Q: What is the target, and where is the site?

A: It is a DUF493 domain-containing protein from Sporocytophaga, possibly just one domain of it. The site spans strands, neighboring loops and parts of the helices. All structures and outcomes here are in silico predictions, not measurements.

Q: The target sequence is: MEDKKFKGLQERLEKLSWPSIYMFKFIVPTEKEKELVDIFEGRITEKKYSQKGNYVSVTSTFAVESGDSVLHYYKEASKIEGVVAL

The starting minibinder, our first parent, is: MSEEEKEVERRVDAIVELVEGEEEEEEEPEVSFSDSFRKSRKLLLLARKYLRRALKKRYSKRARRVLRAFLREVEEELQ

Co-folded model of the target and the binder:
């Protein structure tokens, strides 16, 4: 791992057994929803829009093969302007 | 108030709204944010301001824990 911002996540992932069911949850501006959904190849389990419709909470829960795969999803999602990972 | 400041306030408000009413989880929430936000000291200072203001209000336990985790990450990036 090259960037220290993912070091804590990496350490937590190393403590889990793989493969494992992992829940991803992100909040993005609504206009960025498609970019986020594409990262997860449409494997979305829940969406919730803010009252004004300007933000969306997207949940993707599925079996992930390794901690490195989880890190991949976080790294790709972090490129989306305005994203917040929960 | 600048457009950037208004956007940060709207983002904080939306986070509260979207997590309000979620059931309490056993694990402490983990919060992270986009690369561009993380590298902008101006945006981090604005986020700290609005997160501190938001935490003075009454919210569900879940929403307060998410807001505190967000503030913690913002303050760590500002160090």
């Amino acid at each position: 791992m090259e960037d220290k911002k993912f070091k804590g996540l990496q350490e937590r992932l190393e403590k889990l057994s793989w493969p494992s069911i992992y829940m991803f949850k992100f909040i993005v501006p609504t206009e960025k929803e498609k970019e986020l959904v594409d990262i997860f190849e449409g494997r979305i389990t829940e969406k919730k829009y803010s009252q004004k419709g300007n933000y969306v909470s997207v949940t993707s829960t599925f079996a992930v093969e390794s901690g490195d795969s989880v890190l991949h999803y976080y790294k790709e999602a972090s490129k989306i302007e305005g994203v917040v990972a929960l | 108030m600048s457009e950037e400041e208004k956007e940060v306030e709207r983002r904080v408000d939306a986070i509260v709204e979207l997590v309000e009413g979620e059931e309490e989880e056993e694990e402490e929430p983990e919060v992270s944010f986009s690369d561009s936000f993380r590298k902008s000291r101006k945006l981090l200072l604005l986020a700290r301001k609005y997160l501190r203001r938001a935490l003075k209000k009454r919210y569900s336990k879940r929403a307060r824990r998410v807001l505190r985790a967000f503030l913690r990450e913002v303050e760590e990036e500002l160090q």

What does the D35N mutant do?

A: Binder Asp35, in helix 2, forms a salt bridge with target Lys5 and hydrogen-bonds to Ser78. The edit is predicted to be deleterious. The mutant cannot be placed reliably on the target, perhaps because this position needs a negative charge.

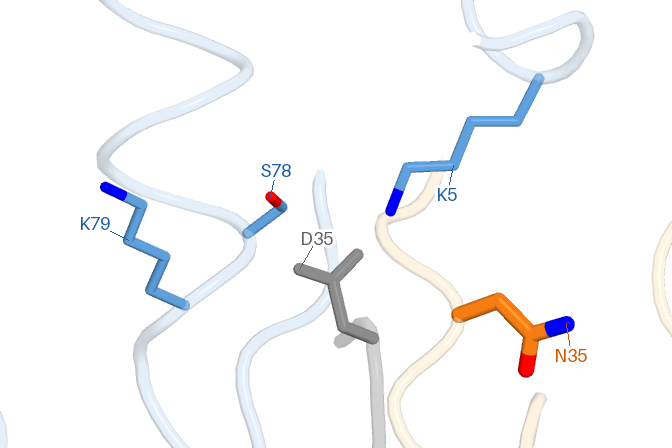
D35N overlaid on the parent's pose near target Lys5 and Ser78, with the old side chain gray, the new one orange and target residues blue. The close-ups each come from a single predicted structure, whose polar contacts are dashed; the text counts only contacts that most of the models share.

Q: What about L18N?

A: Binder Leu18, in helix 1, rests against target Ile27 and the stretches from Lys48 to Ser50 and Tyr55 to Ser57. The calculation disfavors the edit. No dependable binding mode emerges; a short, neutral amide may replace too little of what leucine provides.

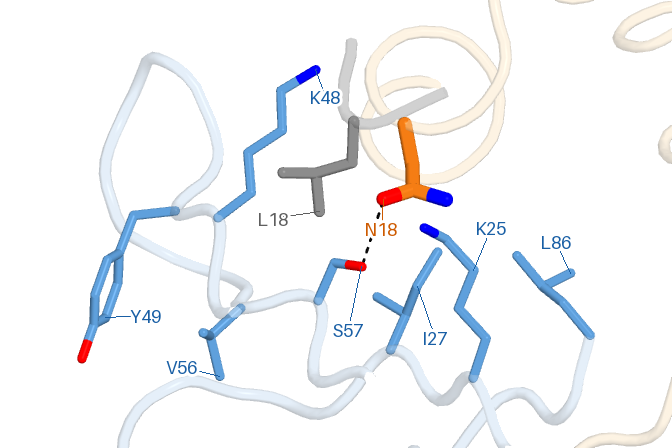
L18N beside target Ile27, Lys48 and Ser57.

Q: And S32I?

A: Binder Ser32, on the strand, pairs backbone to backbone with target Ala85. This edit is predicted to be beneficial and enters the parent. Isoleucine keeps the pairing and adds packing against target Phe6 and Tyr74, probably helping because it suits both a strand and an aromatic surface. Binder Phe70 also reaches target Val84.

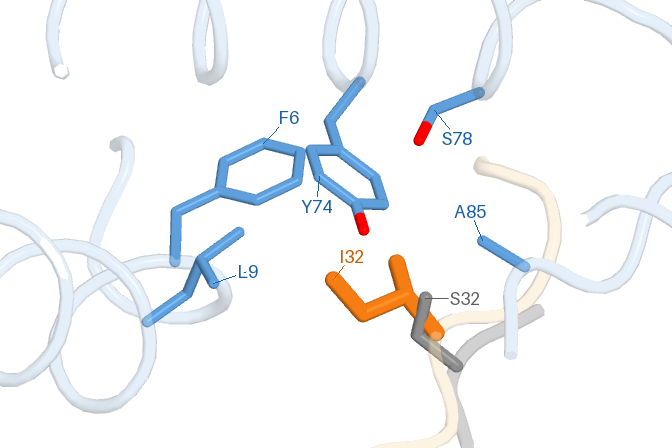
S32I with target Phe6, Tyr74 and Ala85.

Q: How do E30Y and S34L fare together?

A: Binder loop residue Glu30 contacts target Leu9 and forms a salt bridge with Arg12, while binder Ser34 pairs with the backbone of target Val83. The mutant is disfavored. Tyrosine lies against target Lys5, Phe6 and Leu9, but leucine finds no stable contact, and binder positions 32 and 35 lose their backbone pairing too. That disruption may be the cost, though neither edit is isolated.

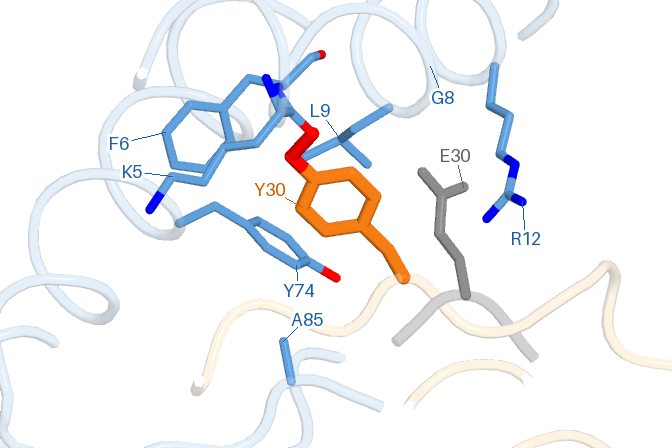
E30Y among target Lys5, Phe6, Leu9 and Arg12.

Q: What happens with E22I, I32W and F70M?

A: Binder Glu22 forms a salt bridge with target Lys25, binder Ile32 meets target Phe6, Tyr74 and Ala85, and binder Phe70 leans on target Val84. The combination is predicted to be deleterious. The salt bridge disappears, and tryptophan and methionine only graze the target. Tryptophan may be too bulky, but any of these losses could matter.

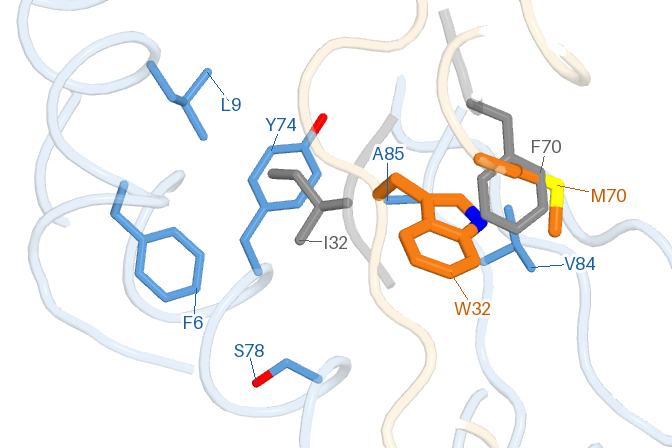
I32W and F70M near target Phe6, Tyr74, Val84 and Ala85.

Q: Take L18Q, E22K and F70I.

A: The binder's original residues touch, respectively, the target's strands around Ile27, its Lys25 and its Val84. The calculation strongly disfavors this mutant, and its position on the target is uncertain. Lysine facing target Lys25 could be repulsive, although the edits cannot be separated.

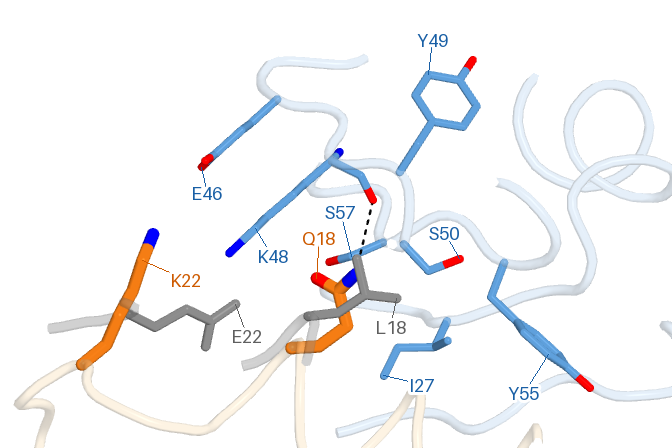
L18Q and E22K with target Ile27, Lys48 and Ser57.

Q: What does A14I alone do?

A: Binder Ala14, in helix 1, sits against target Tyr55. The edit is predicted to be deleterious. Isoleucine also reaches target Ser50, but binder Leu18 loses target Tyr55 and Val56. A larger side chain may push the helix out of place.

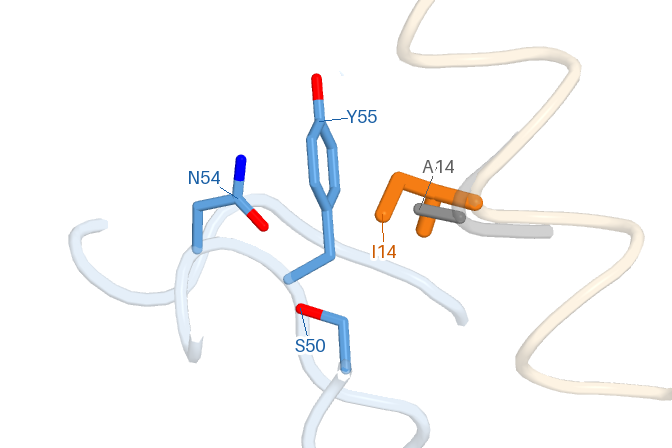
A14I next to target Ser50, Asn54 and Tyr55.

Q: And E25K?

A: Binder Glu25, in a loop, only brushes target Met23. The charge reversal is predicted to be neutral, so the parent stays. Lysine settles against that methionine, but such a peripheral contact probably counts for little.

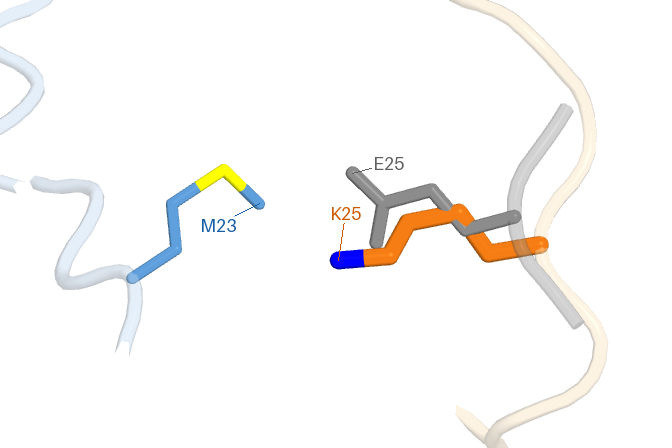
E25K beside target Met23.

Q: What about E22K, E27M and D35E together?

A: Binder Glu22 and Asp35 form salt bridges with target Lys25 and Lys5, respectively, and binder Glu27 grazes target Arg12. The mutant is predicted to be strongly deleterious. The new lysine and methionine make no lasting contact; glutamate keeps target Ser78 and reaches Lys79, but loses Lys5. Both mutants with E22K fare very poorly, which casts suspicion on it without isolating it.

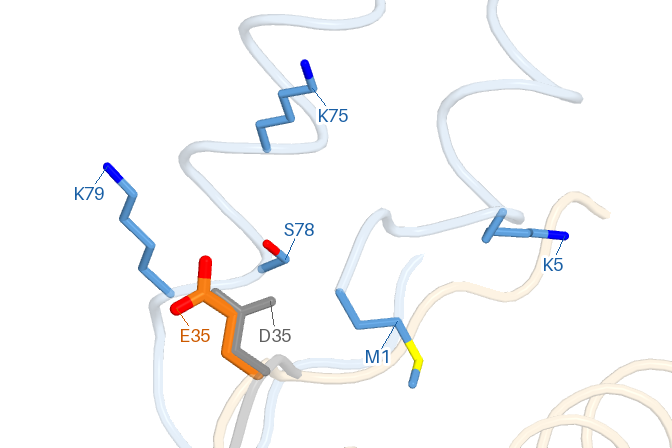
D35E with target Lys5, Ser78 and Lys79.

Q: How does R11L fare?

A: Binder Arg11, in helix 1, lies against target Tyr55 and Gly82. The calculation favors the edit, and it is carried forward. Leucine keeps target Tyr55 and picks up Val84, a nonpolar patch that likely suits it better than a charged group. Binder Glu27 also gains a salt bridge with target Arg12.

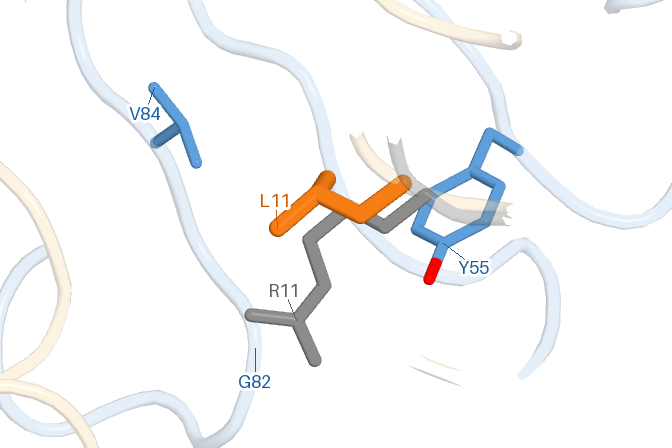
R11L near target Tyr55, Gly82 and Val84.

Q: And E7D with A14Q and S36D?

A: Binder Ala14 rests on target Tyr55, while binder Glu7 and Ser36 lightly touch target Tyr55 and Glu81, respectively. This set is disfavored. Glutamine hydrogen-bonds to target Ser50, Asn54 and Tyr55, and binder Asp7 remains marginal. Binder Asp36, however, approaches the like-charged target Glu81. That repulsion, or crowding at position 14, may outweigh the new bonds.

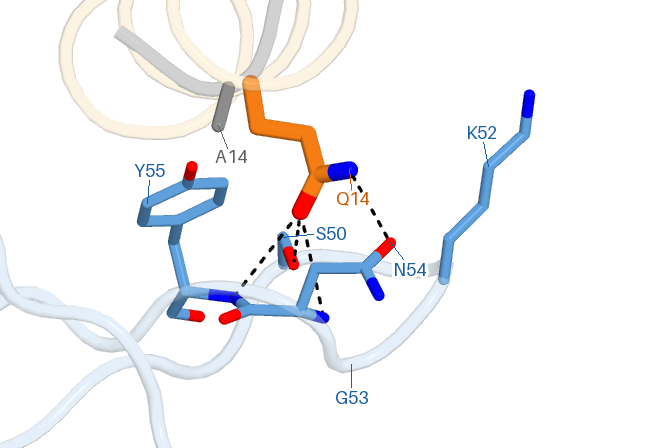
A14Q with target Ser50, Asn54 and Tyr55.

Q: What does D35E do by itself?

A: In the parent, binder Asp35 contacts target Lys5 and Ser78. The edit is predicted to be neutral and is not kept. Glutamate preserves the backbone bond to target Ser78 and reaches Lys79, but gives up the Lys5 salt bridge and nears Glu2. Taken with D35N, this suggests that an acid matters more than that particular bridge.

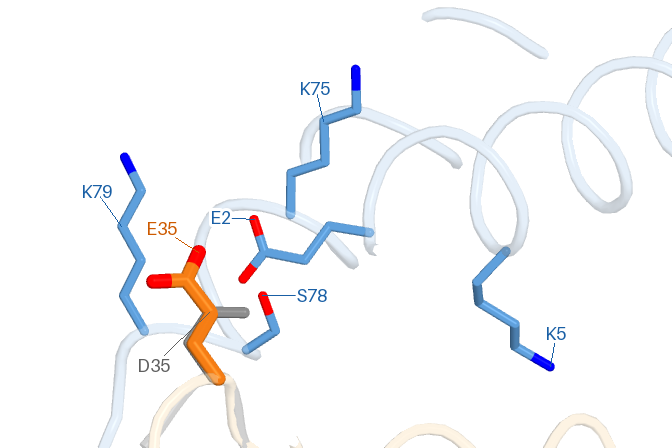
D35E among target Glu2, Lys5, Ser78 and Lys79.

Q: What about R10E with E30L?

A: Binder Arg10 skims target Asn54 and Tyr55, and binder Glu30 now only loosely touches the area around target Leu9 and Arg12. The pair is predicted to be beneficial and joins the parent. Glutamate forms a salt bridge with target Lys52, and leucine nestles against target Gly8, Leu9 and Arg12. Either the charge match or the nonpolar packing could account for the gain.

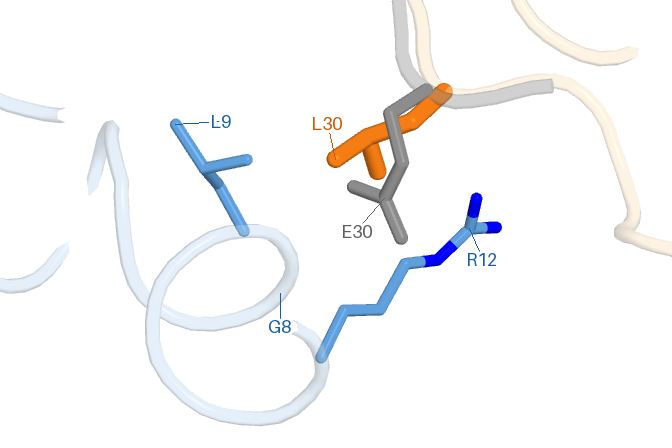
E30L against target Gly8, Leu9 and Arg12.

Q: And F33E?

A: Binder Phe33, on the strand, has only glancing contact with target Lys5, Ser78, Val83 and Val84. The calculation is indifferent, leaving the parent unchanged. Glutamate is just as loosely engaged, so this side chain seems to contribute little to the interface.

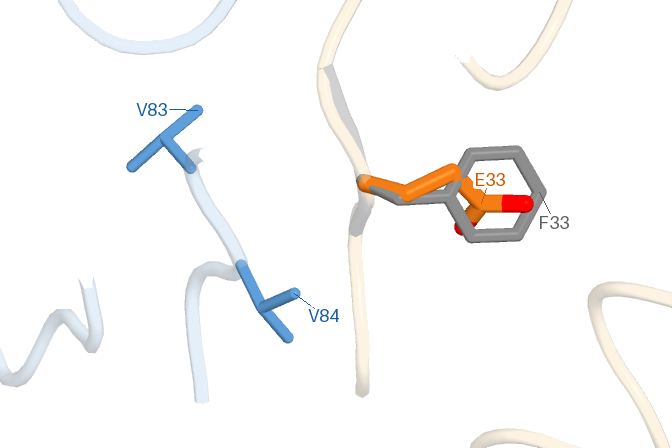
F33E near target Val83 and Val84.

Q: What does L18E do?

A: Binder Leu18 still covers the target's strands around Ile27, Lys48 and Ser57. The edit is favored by the calculation and is retained. Glutamate keeps contact with target Ile27, forms a salt bridge with Lys25 and hydrogen-bonds to Ser57. Its reach and charge probably compensate for lost packing, whereas asparagine and glutamine offer no charge to the nearby lysines.

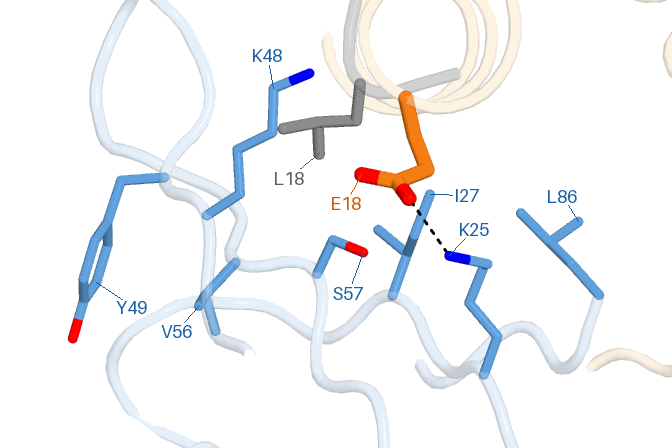
L18E with target Lys25, Ile27, Lys48 and Ser57.

Q: How about F33I, F37M and Y59R?

A: Binder Phe33 grazes target Ser78, Val83 and Val84, while binder Phe37 and Tyr59 have no consistent target contact. The mutant is predicted to be beneficial and becomes the parent. The new side chains are no more engaged, so their contacts do not explain the gain. The effect may be indirect: binder Leu11 now reaches target Ile27, and binder Ile15 reaches target Val84 and Leu86.

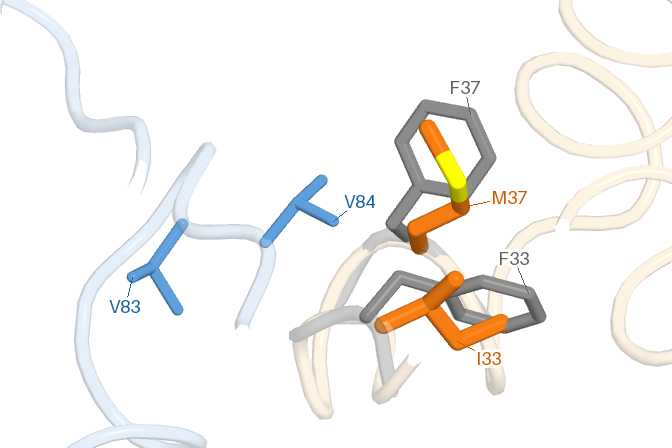
F33I and F37M with target Val83 and Val84.

Q: Which design is best overall?

A: That mutant, carrying R10E, R11L, L18E, E30L, S32I, F33I, F37M and Y59R. The calculation favors it by a wide margin over the start, with a confidently modelled interface.

Its sequence is: MSEEEKEVEELVDAIVEEVEGEEEEEEEPLVIISDSMRKSRKLLLLARKYLRRALKKRRSKRARRVLRAFLREVEEELQ

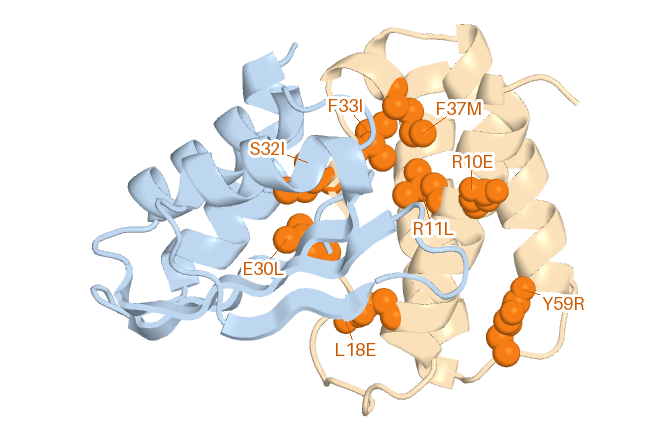
The final complex, with the target pale blue, the binder pale orange and side chains that differ from the start as orange spheres.

Q: What does this target want from a binder?

A: The predictions favor nonpolar packing bordered by acids. On binder helix 1, Leu11 and Ile15 cover target Ile27 and Val84, while a small Ala14 fits against target Tyr55. Binder Ile32 meets target Phe6 and Tyr74, with binder Leu30 nearby on target Leu9, although that leucine's own benefit is not isolated. Binder positions 32, 34 and 35 pair with the backbone of target Ala85, Val83 and Ser78.

Binder Glu18 complements target Lys25 and Lys48, binder Glu22 and Glu27 face target Lys25 and Arg12, and either acid suits binder position 35.

The calculation disfavors asparagine at binder positions 18 and 35 and isoleucine at 14. Less certainly, since they appear only in combinations, it argues against lysine at binder position 22, tryptophan at 32, an acid facing target Glu81 and edits that break the backbone pairing.